The target is a bacterial VOC family protein: MTRRVIRLSETALVVRDHDEALAFYVGVLGFELVEDTELPGKRWVRIRAGGAGLVLRKATTEEQLARVGNQTGGSVLLFIETDDFTATHARLVAQGVRFVEAPRHEPFGTVAVCLDLYGNKIDLIEPRGRNSVEDRRE

The starting binder is a nanobody, numbered sequentially along its chain: EVQLVESGGGLVQPGGSLTLSCAASGSISSLSWMAWYRQAPGKKRELVAGINRLGSIYYMDSVKGRFTISRDNAKNSVYLQMNSLRAEDTAVYYCAAVNLGPNFRFYWGQGTLVTVSS

All structures and binding outcomes here are computational estimates, and none has been measured.

In the binder's CDR3, F104 rests against target E20, F24 and L117. Would F104V be likely to compromise the binder's hold?

Yes, the predicted hold is weaker. Valine reaches only target L117, the binder shifts, and its S32 stops packing against target Q95. A small branched side chain probably cannot span the surface that the ring covers. The starting design remains the current lead.

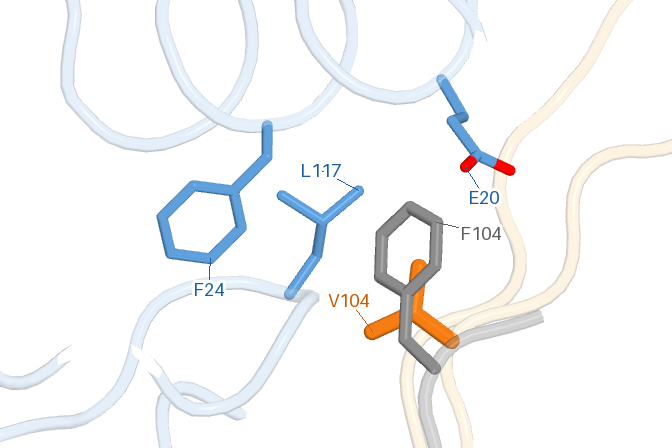
F104V is shown with the old side chain in gray, the new one in orange, and target E20, F24 and L117 in blue. The close-ups each come from a single predicted structure, whose polar contacts are dashed; only those that persist from model to model count as bonds in the text.

Binder S30 in CDR1 has no steady partner, while L54 in CDR2 lies against target R91 and Q95. Is the S30I+L54T mutant predicted to outperform the current lead?

Yes, by a wide margin, and it becomes the current lead. I30 meets target Q95 and G96, T54 stays against R91 and hydrogen-bonds to Q95, and the backbone of binder R53 also bonds to Q95. Either the added nonpolar surface or the new hydrogen bonds could account for the gain.

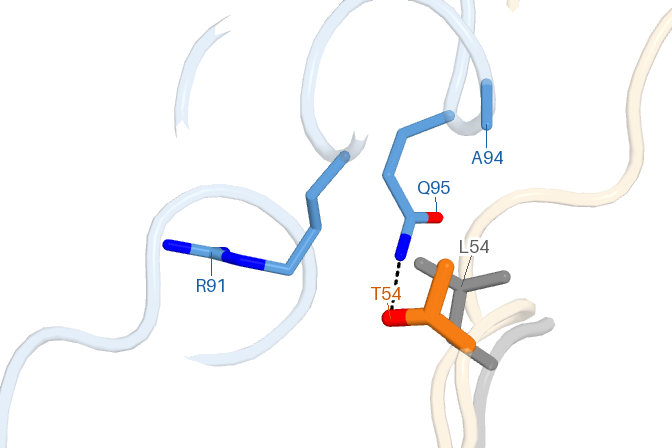
L54T is shown with target R91, A94 and Q95.

The binder's W33, in CDR1, covers A23 and G27 on a target helix. Does the W33L mutant still hold on as well as before?

No, it is predicted to hold far less well, and no reliable bound arrangement emerges. Alanine and glycine leave a shallow patch on a helix, which plausibly suits a broad indole ring better than leucine.

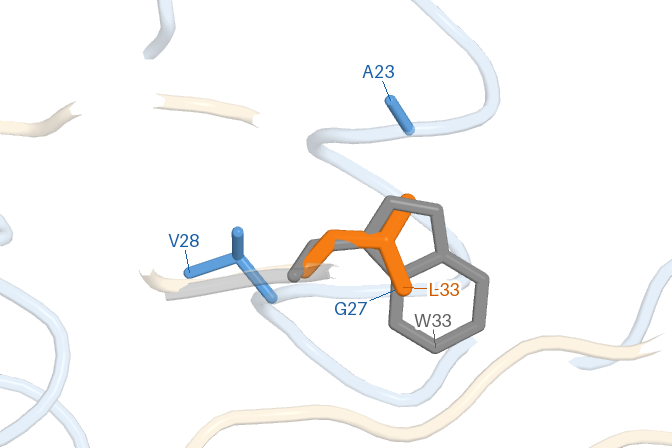
W33L is laid onto the earlier design's pose beside target A23, G27 and V28.

Binder L100, in CDR3, touches G96 and V97 in a target loop. Could you say whether L100R is a favorable substitution?

It is predicted to be strongly unfavorable. The mutant cannot be placed on the target with confidence, so its contacts are unknown. One possibility is that a long, charged side chain is hard to accommodate against this largely nonpolar patch.

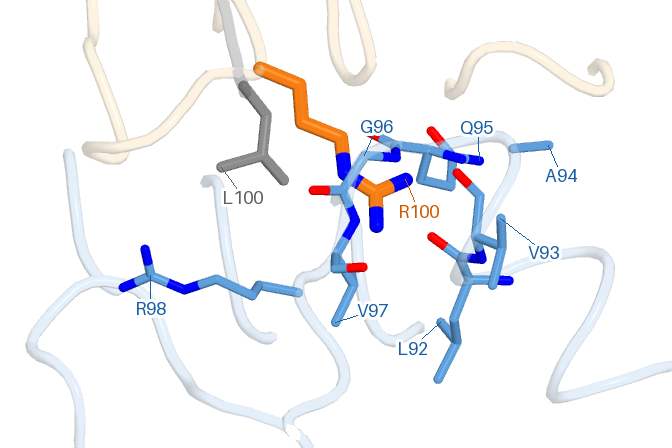
L100R is laid onto the earlier design's pose near target Q95, G96 and V97.

In CDR1, binder S32 sits against target Q95 and hydrogen-bonds to its backbone, while binder L100 contacts target G96 and V97. If the binder carried S32A+L100G, would binding get stronger?

No, predicted binding weakens sharply. A32 still touches target Q95, but G100 has no lasting contact. Binder G101 gains a backbone hydrogen bond with target G96, yet binder I30, R53 and T54 lose their links to G96, Q95 and R91, respectively. Lost leucine packing and a more flexible loop may contribute, though neither substitution is tested alone.

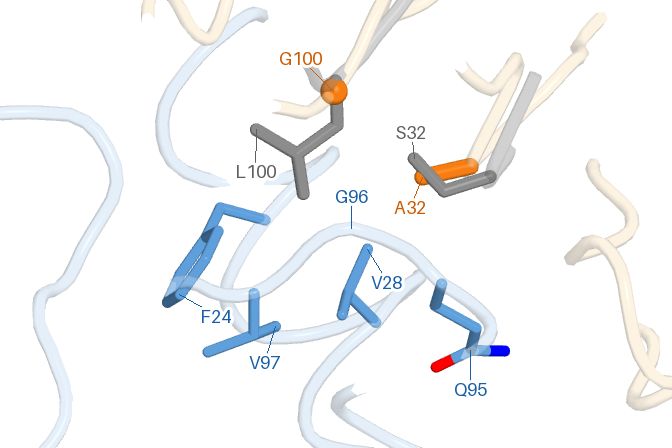
S32A+L100G is shown with target F24, V28, Q95, G96 and V97.

Binder S32 and T54 both hydrogen-bond to target Q95, and T54 also leans on target R91. Does the S32A+T54L mutant outperform the current lead?

Yes, it is predicted to bind better and becomes the current lead. A32 touches target Q95 and bonds to it through its own backbone, while the restored L54 lies along R91 and Q95. Binder N52 loses its hydrogen bond to Q95. Nonpolar packing may repay the lost polar contacts, and evidently neither the serine nor the threonine hydroxyl is essential.

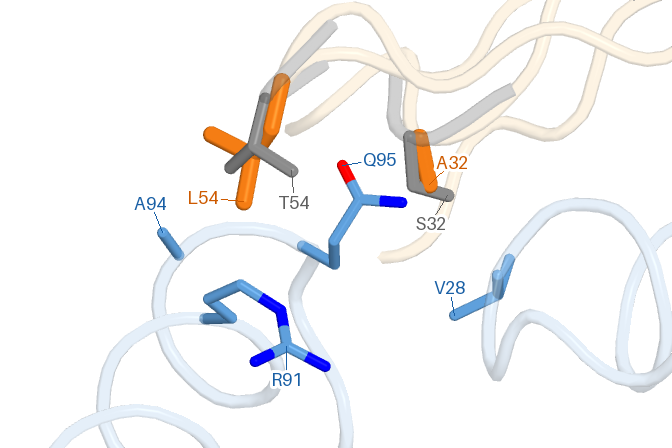
S32A+T54L is shown with target V28, R91, A94 and Q95.

Binder W33 covers target A23 and G27, and binder L100 now reaches target V28, G96 and V97. Would W33H+L100T be expected to preserve the hold on the target?

No, the computed hold is far weaker, with no dependable bound geometry. Both replacements are smaller and more polar, so they probably cover these nonpolar patches poorly. The W33L result suggests that losing tryptophan could be enough, but the two effects cannot be separated here.

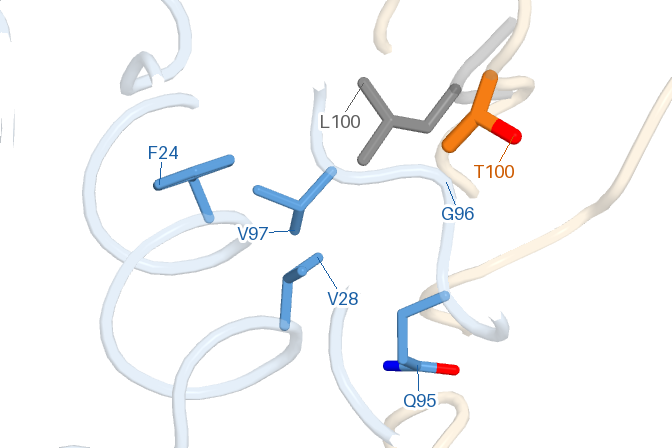
L100T is laid onto the earlier design's pose near target F24, V28, G96 and V97.

The binder's V98, in CDR3, only grazes target A23. Does the V98L mutant still hold on as well as the current lead?

Yes, and it is predicted to hold even better, making it the current lead. L98 settles against both A23 and F24 of the target, probably because leucine has the reach that valine lacks. Binder Y37 gains a hydrogen bond to target D19, and binder L54 and L100 pick up target A94 and F24, respectively. In exchange, binder A32 stops packing against Q95, and binder F104 leaves F24.

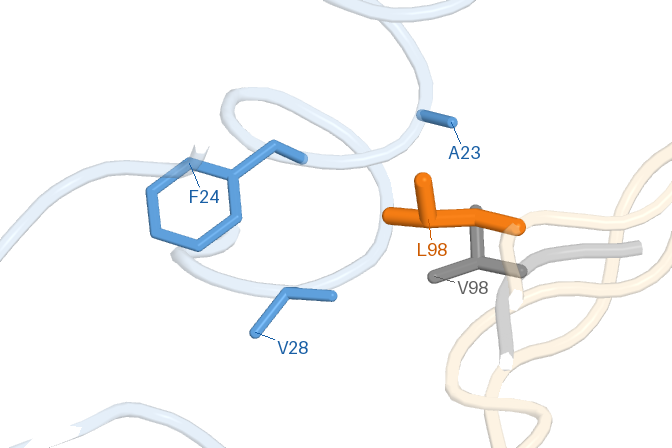
V98L is shown with target A23, F24 and V28.

Binder F106, also in CDR3, lies across D19, E20 and A23 on the target helix. Could you say whether F106V favors binding?

No, it is computed to be very unfavorable. Valine retains only target E20, binder F104 loses that same residue, and the backbone bond from binder A32 to target Q95 disappears. The ring probably covers both the alanine and the carbon portions of the acidic side chains, a stretch too wide for valine.

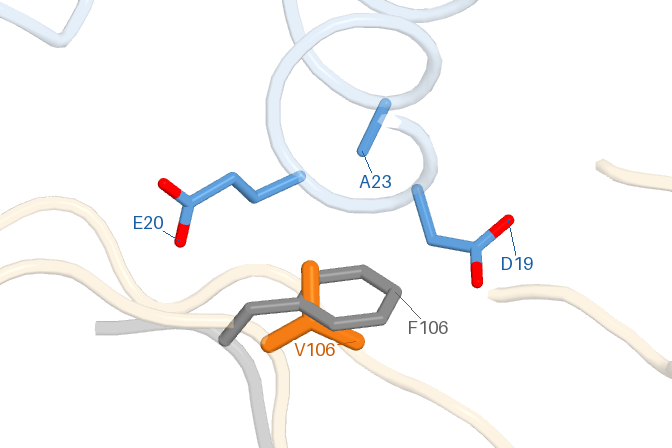
F106V is shown with target D19, E20 and A23.

Binder A32 now engages target Q95 only through a backbone hydrogen bond. If the binder carried A32Y, would its binding strengthen?

No, it is expected to weaken greatly, and no convincing complex emerges. Serine and alanine both fit at this position, so the likely problem is too little room for a tyrosine ring.

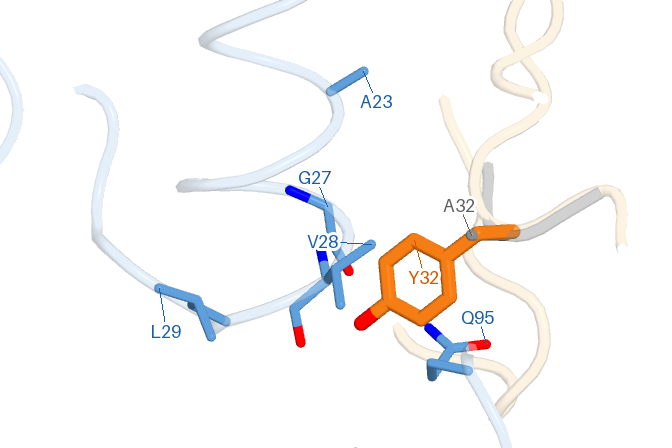
A32Y is laid onto the earlier design's pose near target G27, V28 and Q95.

Binder L98 contacts target A23 and F24, and binder F106 spans target D19, E20 and A23. Would L98I+F106N be likely to compromise the hold?

Yes, the predicted loss is severe, and the binder's placement becomes uncertain. Asparagine lacks the ring's broad nonpolar face, while isoleucine branches closer to the backbone than leucine. F106V makes the lost ring a reasonable suspect, but the effect of L98I alone is unknown.

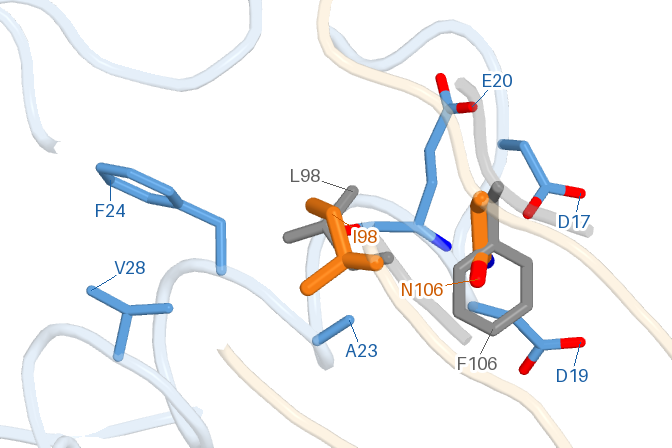
L98I+F106N is shown with target D19, E20, A23 and F24.

Serine would put a small hydroxyl group where binder F106 meets target D19, E20 and A23. Does the F106S mutant outperform the current lead?

No, its predicted binding falls far short. Serine merely brushes target E20, and binder A32 and Y37 lose their hydrogen bonds to target Q95 and D19. Despite the acidic neighbors, coverage appears to matter more here than polarity.

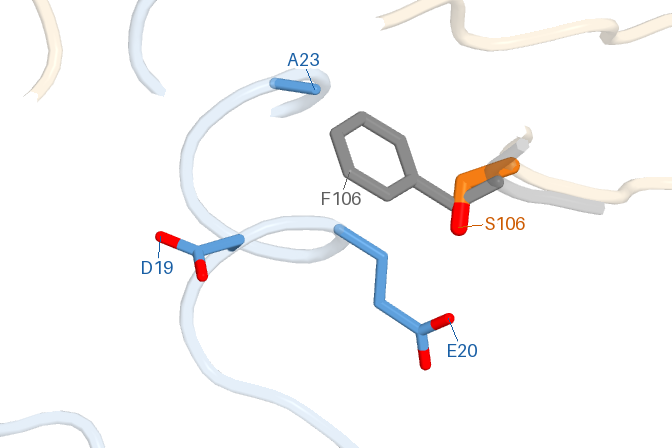
F106S is shown with target D19, E20 and A23.

In CDR2, binder N52 hydrogen-bonds to the backbone of target G27 and touches Q95, while binder F106 covers target D19, E20 and A23. Does the N52H+F106H mutant hold on as well as before?

No, the modelled hold is much poorer, and there is no trustworthy pose to inspect. Histidine may fail to reproduce asparagine's hydrogen-bond geometry, and it is smaller and more polar than phenylalanine. Either substitution, or both, could be responsible.

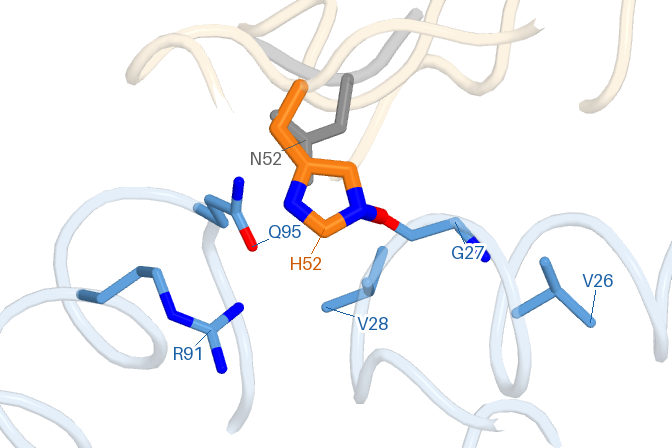
N52H is shown with target G27, V28, R91 and Q95.

Binder W33 lies over target A23 and G27, and binder N52 links the target's G27 backbone with Q95. Would you expect W33Y+N52Y to be favorable for binding?

No, the prediction is highly unfavorable, with no well-defined bound position. Tyrosine offers less surface than tryptophan and needs much more room than asparagine, so the pair may underfill one spot while crowding the other.

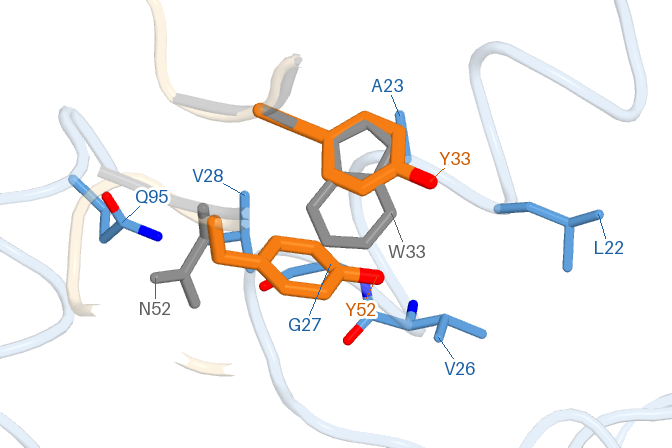
W33Y+N52Y is laid onto the earlier design's pose near target A23, G27 and Q95.

Binder I30 touches target Q95, and binder L100 touches target F24 and G96. If the binder carried I30T+L100G, would binding get stronger?

No, predicted binding stays about the same, and the current lead is kept. T30 still meets target Q95, which G100 only skims. Binder F104 takes up target F24, G96 and V97 while leaving E20 and Y118. Its ring may stand in for the missing leucine, a compensation not seen with S32A+L100G, which had a different partner substitution and lacked L98.

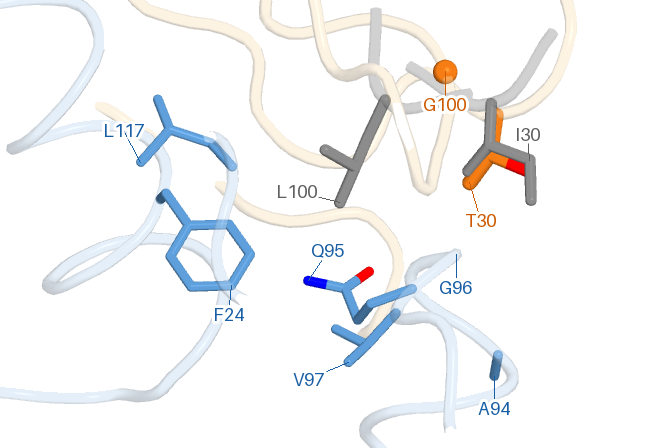
I30T+L100G is shown with target F24, Q95, G96 and V97.

The best design overall carries S30I+S32A+V98L and is predicted to bind far better than the start, with a confidently modelled interface: EVQLVESGGGLVQPGGSLTLSCAASGSISILAWMAWYRQAPGKKRELVAGINRLGSIYYMDSVKGRFTISRDNAKNSVYLQMNSLRAEDTAVYYCAALNLGPNFRFYWGQGTLVTVSS

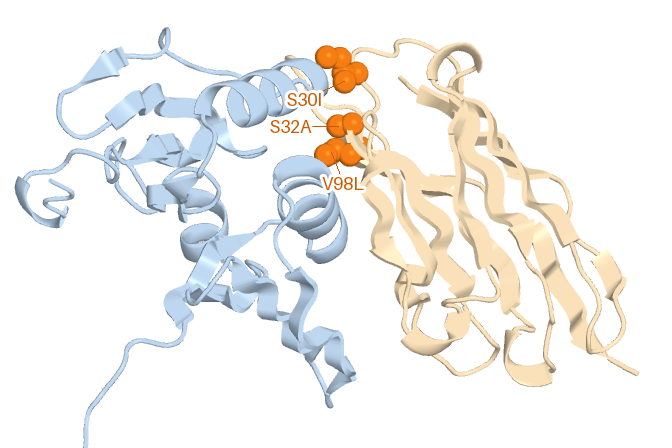
The whole final complex is shown with the target in pale blue, the binder in pale orange, and the side chains that differ from the start as orange spheres.

The predictions favor a binder that covers the target helix from D19 to G27 with large nonpolar side chains: tryptophan at binder position 33, leucine at 98, and phenylalanine at 104 and 106. Around target Q95, they favor a small residue at binder position 32, and the best combination includes isoleucine at 30 and leucine at 54. That design also keeps hydrogen bonds from binder N52 to the target's G27 backbone, from binder Y37 to target D19, and from the binder's A32 and R53 backbones to target Q95.

The predictions disfavor shrinking binder W33, F104 or F106, adding bulk at 32, and placing arginine at 100. Rings at 52 also fare poorly, though they appear only in paired substitutions. Leucine is the safer choice at binder position 100, where glycine is tolerated only in the mutant whose F104 covers the vacated patch.